The binder covers a largely nonpolar surface of a nonstructural protein from Microviridae sp., where a proline-rich loop runs into an exposed strand and neighbouring strands contribute aromatic and aliphatic side chains. It is an 87-residue minibinder that meets this surface with its first and third helices. All structures and effects described here come from computational predictions evaluated at the interface, not from measurement.

Target sequence: MLMQVFSILDVKTGAFGSPFFAFNVSVAQRNVAAAVRDGESMLSKFPGDFQLFQIGSFDDGSGLLEPMVPPLAVCNVASLREVVHAS

Starting binder sequence: SEEEEDEEEDEEDYARIKRLRSELSRIYRSKLSPKERLKLYMALLRKAREFKASVTNPFIRDMIDNLMFTIRFYGKPALREWLAENQ

Here is the predicted structure of the unmutated complex.
């Protein structure tokens, strides 16, 4: 199965966070939206300072990791405070 | 019908986003000087802005906004490299 790889950029520091997997962009957005609603994190307190990026893909059948060159911005985390409609 | 025409326009708009992302990758991977890369990033940003002006679908407009963010994100290092070379 081909999984997608994401990271959240802290725009203020210019640093990308630890990568994480999701089946697609919509699932990644939903997972980040849940983290924003948690209320305990910097994502919750300053969501406009964070940008979700797609950075690659991973095939769990072959073990092949492919980078996305360059990584691409998906959305600003602040946009995920609203309900995201299923696509 | 109008709904079928809208879907065909959206499909063309999605294809155009894919082509613009490919252009971004080509600039990013190029062996051009920082000044020349910056010039190409600026031209690509203008192209994306003009494309957004022709699009009404809010999901596609959001994808274009994130592409514009990505272009600016990689344009800044090219500018810094160019300035460092001229010192």

Helix 1 lies along the target's V69, P70 and L72, while helix 3 follows the P70 to V74 segment and reaches across to L9, F16, Q51 and F53. Each trial makes substitutions in the baseline, the best binder so far, and is compared with it.

Trial 1 combines Y28F and F73M. In the starting binder, Y28 of helix 1 rests on the target's V69 and P70, and F73 of helix 3 sits against its L9, F16 and F53. The modelled interaction gets much weaker, and no reliable pose emerges. Losing a ring from that aromatic cluster is a plausible cause, but its effect cannot be separated from losing the tyrosine hydroxyl.

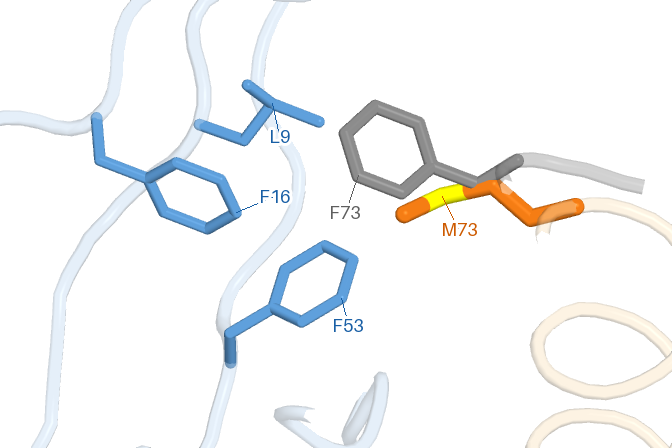
F73M beside the target's L9, F16 and F53, with the old side chain in gray, the new one in orange and target residues in blue. Only one of the repeated predictions is pictured each time, with dashes for its possible hydrogen bonds; some don't hold up in repeat predictions, and the text doesn't count them.

Trial 2 makes F69V in helix 3, replacing a ring that touches the target's Q51, F53 and A73. Computed binding goes down. The binder's placement becomes uncertain, perhaps because valine is too short to span these residues.

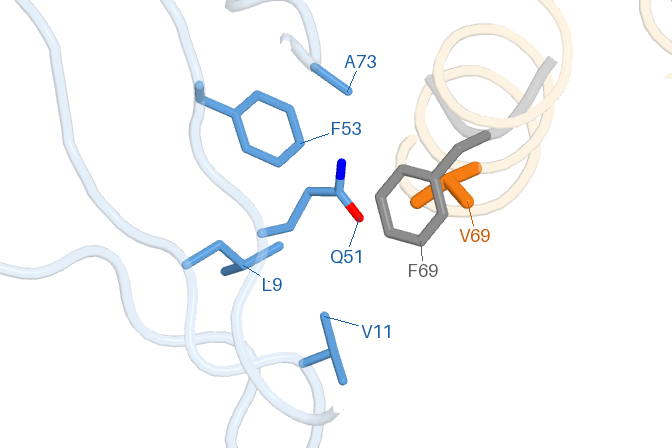
F69V with the target's L9, V11, Q51, F53 and A73.

In trial 3, S25A removes a helix 1 hydroxyl that hydrogen-bonds to the backbone of the target's V69. The modelled interface is essentially unchanged, and the baseline stays. Alanine only grazes the target's V69 and P70, so the hydrogen bond appears dispensable, possibly because water serves as well at this edge.

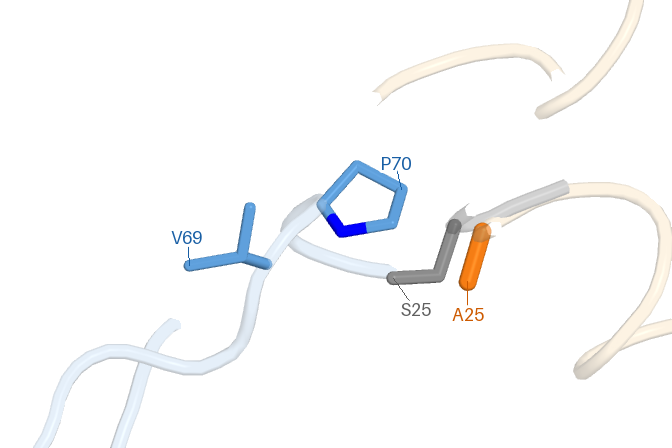
S25A next to the target's V69 and P70.

Trial 4 pairs R21V with R29A. These helix 1 arginines lean on the target's L72 and V69, respectively. Computed binding holds about level, and neither substitution is kept. V21 still meets the target's L72, while A29 has no lasting contact, suggesting that neither charge is essential here.

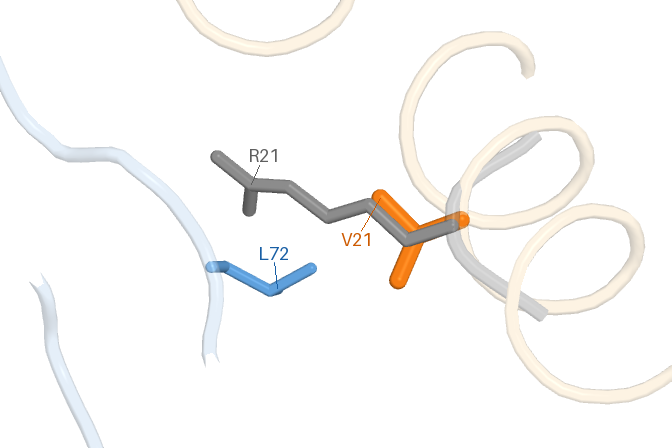
R21V and the target's L72.

Trial 5 introduces N66L in helix 3. The asparagine lies against the target's A73 and V74 and hydrogen-bonds to its Q51 and the V74 backbone. The modelled interface deteriorates sharply, leaving no dependable pose. Leucine cannot make those bonds, and its branched side chain may also be too bulky so close to the strand.

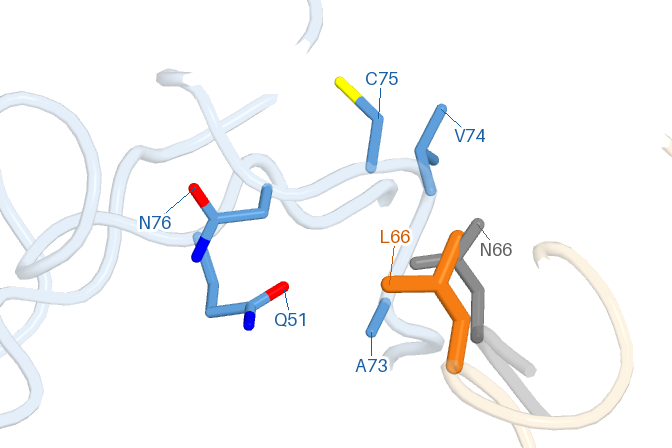
N66L with the target's Q51, A73, V74, C75 and N76.

Trial 6 tests L24E, at a helix 1 leucine that contacts the target's P70. The modelled interaction gets weaker. Glutamate hardly reaches that proline, although the binder's R21 gains a hydrogen bond to its backbone and the binder's Y74 gains contact with the target's P71. A carboxylate is probably a poor match for these nonpolar surroundings.

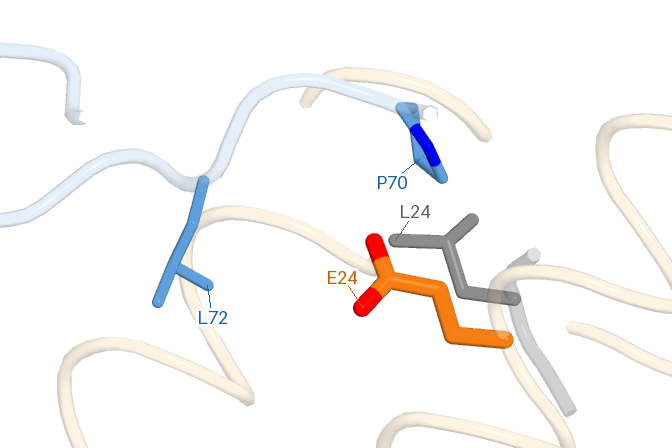
L24E near the target's P70 and L72.

Trial 7 combines F51W and N66A. The binder's F51, in helix 2, has no persistent target contact, whereas N66 bonds to the target's Q51 and V74 backbone. Computed binding goes up, and both substitutions enter the baseline. W51 stays off the target, and A66 keeps contact with the target's A73 and V74 without the hydrogen bonds. Elsewhere, the binder's R29 gains a bond to the target's V69 backbone, its L24 eases off P70, and its F69 leaves A73. A small side chain may let helix 3 settle against the strand, but this trial cannot apportion the gain.

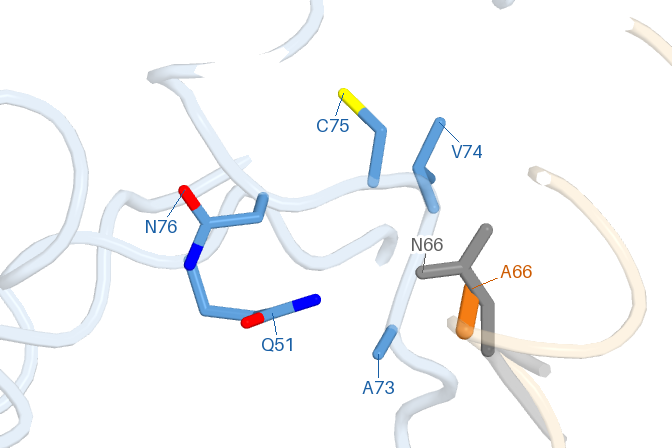
N66A with the target's Q51, A73, V74, C75 and N76.

Trial 8 makes Y28K and Y74W. Both tyrosines lie on the target's P70; Y28 also touches its V69, and Y74, in helix 3, hydrogen-bonds to its P71 backbone. The modelled interaction becomes far weaker, with no well-defined pose. Lysine offers no ring to the proline, and tryptophan is larger and lacks the hydroxyl, so either could be responsible.

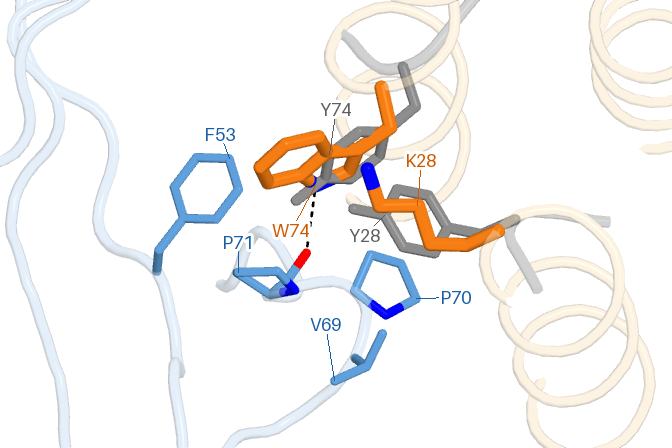
Y74W and Y28K around the target's F53, V69, P70 and P71.

Trial 9 joins R21V, at the arginine on the target's L72, with Y74F, at the tyrosine bonded to its P71 backbone. The modelled interface deteriorates. V21 retains the L72 contact, and F74 touches the target's F53, P70 and P71 but cannot form the bond. The binder's L24 returns to the target's P70, while its F73 loses F53 and its R29 loses the V69 bond. Since R21V was tolerated in trial 4, the missing hydroxyl is the likelier cause, though it is not isolated.

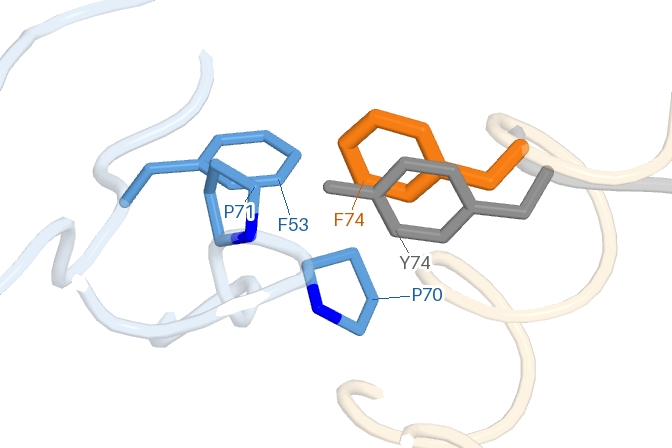
Y74F with the target's F53, P70 and P71.

Trial 10 makes T70I in helix 3, where threonine rests on the target's L72 and hydrogen-bonds to its A73 backbone. Computed binding goes down steeply, and the complex has no trustworthy pose. Isoleucine keeps the branching but adds bulk and removes the hydroxyl, probably leaving a backbone group on the strand covered and without a partner.

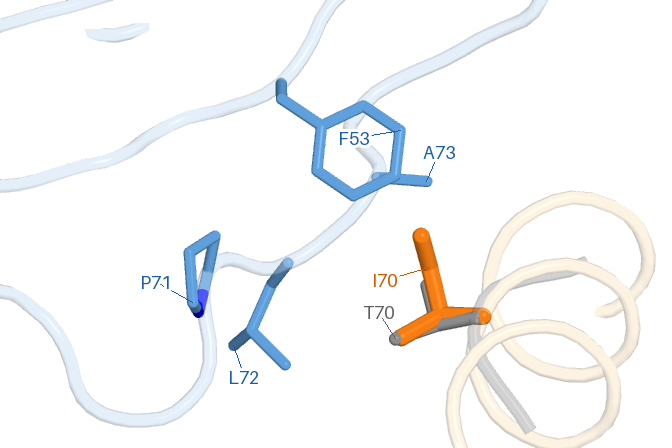
T70I laid onto the earlier design's pose, with the target's F53, P71, L72 and A73.

Trial 11 combines L24F and Y28F. In this baseline, L24 only brushes the target's L72, and Y28 covers its V69 and P70. The modelled interaction gets weaker. F28 keeps those contacts and F24 reaches the target's P70, while the binder's Y74 gains contact with the target's F53 and P71 but loses its backbone hydrogen bond. A larger ring at position 24 may displace Y74, although Y28F could also contribute.

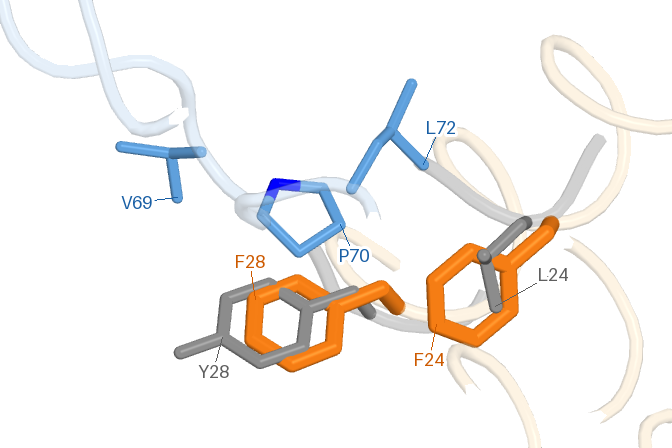
Y28F and L24F with the target's V69, P70 and L72.

In trial 12, Y28K accompanies F69M. The binder's Y28 lies on the target's V69 and P70, and its F69 now contacts L9, V11, Q51 and F53. The modelled interface deteriorates markedly, and the binder has no settled position. Each substitution trades a flat ring for a flexible chain, and either could account for the loss.

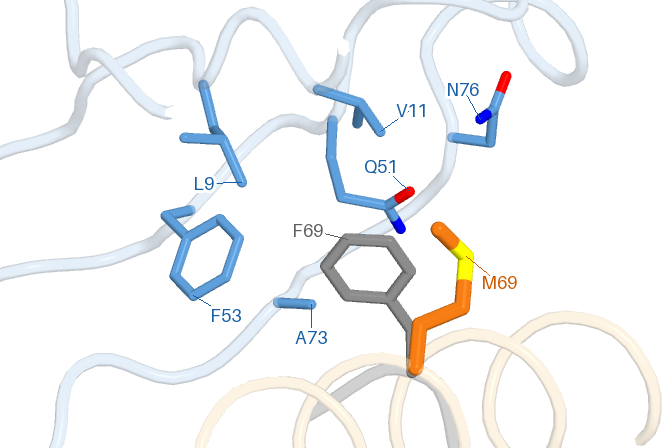
F69M laid onto the earlier design's pose, with the target's L9, V11, Q51, F53, A73 and N76.

Trial 13 tests L24I, at the leucine that skims the target's L72. The modelled interface improves, and I24 joins W51 and A66 in the baseline. Isoleucine makes fuller contact with the target's L72, and the binder's R21 gains a hydrogen bond to its Q54. Branching closer to the backbone seems to place the same nonpolar volume where it fits better.

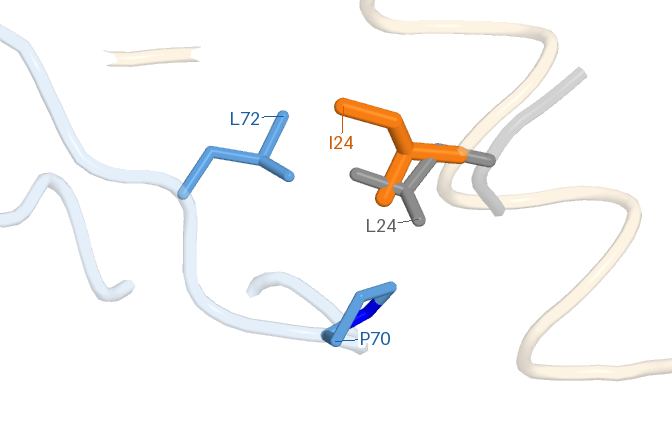
L24I near the target's P70 and L72.

Trial 14 makes W82V, at a helix 3 residue with no regular target contact. Computed binding barely moves, and the baseline is retained. Valine also stays clear of the target, consistent with a position outside the interface.

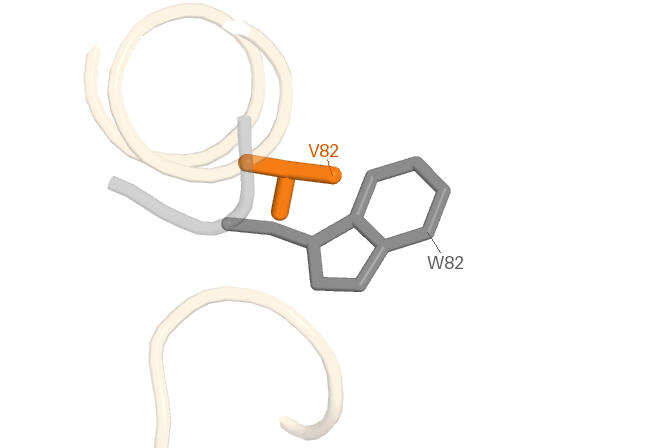
W82V, with no target residue close enough to be drawn.

Trial 15 introduces F69L alone, replacing the ring on the target's L9, V11, Q51 and F53. The modelled interaction gets much weaker. Leucine keeps the target's Q51 and touches its A73 and C75, but loses L9, V11 and F53; the binder's R21 also loses its bond to Q54. Together with the valine result, this suggests that the site needs the reach and flat face of a ring, not just a hydrophobic group.

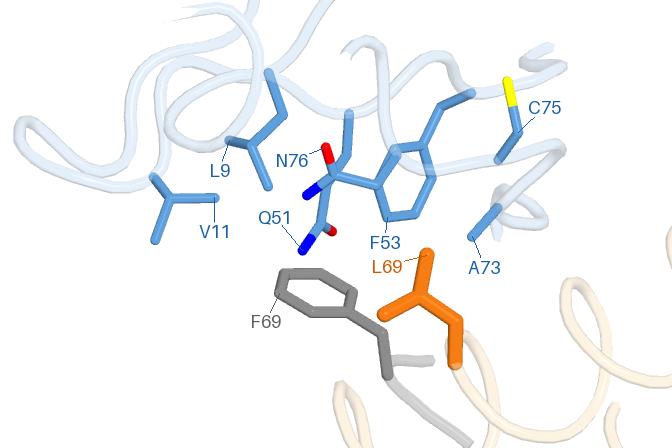
F69L with the target's L9, V11, Q51, F53, A73, C75 and N76.

Trial 16 makes A66N, restoring the starting residue where alanine now sits against the target's A73, V74 and C75. Computed binding goes down by a wide margin. Asparagine touches the target's A73 and V74 and hydrogen-bonds to the backbone of V74 and C75. The binder's I24, R29 and F69 pick up the target's P70, V69 and A73, respectively, while R21 loses its Q54 bond. With W51 unchanged, this isolates a preference for alanine over asparagine. The new bonds apparently do not repay the cost of fitting a larger, polar group here.

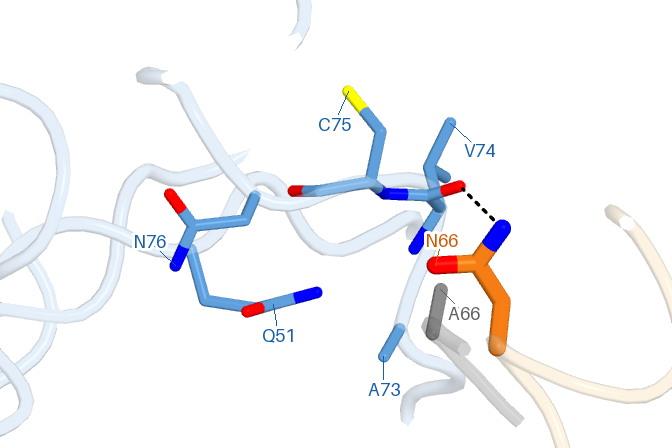
A66N with the target's Q51, A73, V74, C75 and N76.

Trial 17 makes S1N at the binder's N-terminus, which has no stable contact with the target. The modelled interaction is about the same, and the substitution is not adopted. Asparagine does not engage the target either.

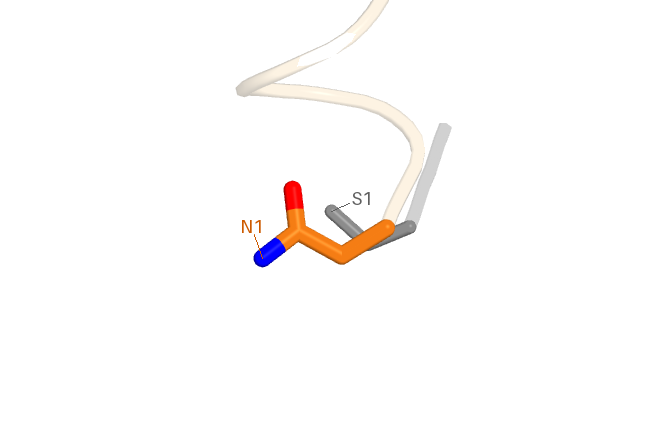
S1N, with no target residue near enough to be drawn.

Trial 18 tests A66G, removing the methyl group that meets the target's A73, V74 and C75. The modelled interface deteriorates. Glycine makes only faint contact with these residues, so it probably leaves a gap, and it may also loosen the helix.

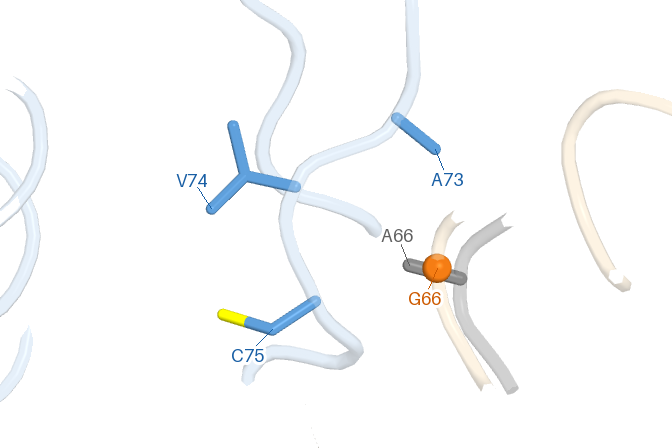
A66G with the target's A73, V74 and C75.

The best design overall is the baseline from trial 13, carrying L24I, F51W and N66A. Its computed binding is far stronger than that of the starting binder, and its interface is predicted with confidence. It also places the binder's F59 against the target's V83.

Final binder sequence: SEEEEDEEEDEEDYARIKRLRSEISRIYRSKLSPKERLKLYMALLRKAREWKASVTNPFIRDMIDALMFTIRFYGKPALREWLAENQ

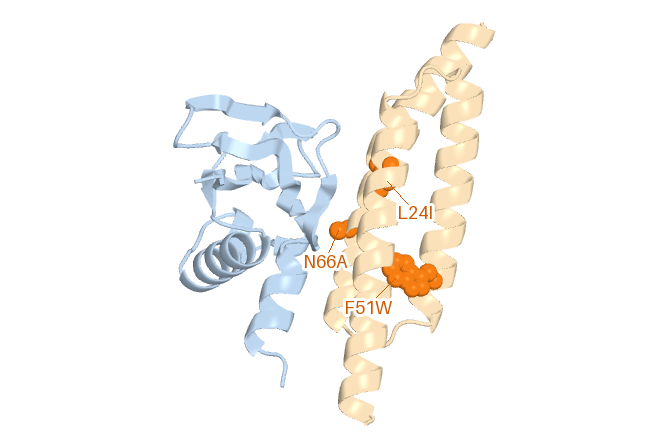
The whole final complex, with the target in pale blue, the binder in pale orange and the side chains that differ from the start as orange spheres.

On this target, the predictions favor a helix 3 that fits closely against the exposed strand. Binder position 66 does best with alanine against the target's A73 to C75, since leucine and asparagine appear too large and glycine too small. Position 69 prefers phenylalanine over aliphatic residues on the target's L9, V11, Q51 and F53. Position 70 prefers threonine, with its bond to the target's A73 backbone, over isoleucine. On helix 1, position 24 favors isoleucine against the target's L72, and glutamate is best avoided there.

The predictions also support keeping the binder's F73 in the target's L9, F16 and F53 cluster, and its Y28 and Y74 around the target's P70, with the Y74 hydroxyl bonded to the P71 backbone. That evidence is less direct, because these residues were changed only in pairs of substitutions. Binder positions 1, 21, 25, 29 and 82 tolerate the replacements tried, and W51 has no demonstrated benefit of its own. The modelled interface is best served by preserving the rings and the hydroxyls of T70 and Y74, and by not adding bulk against the strand, even when it brings extra hydrogen bonds.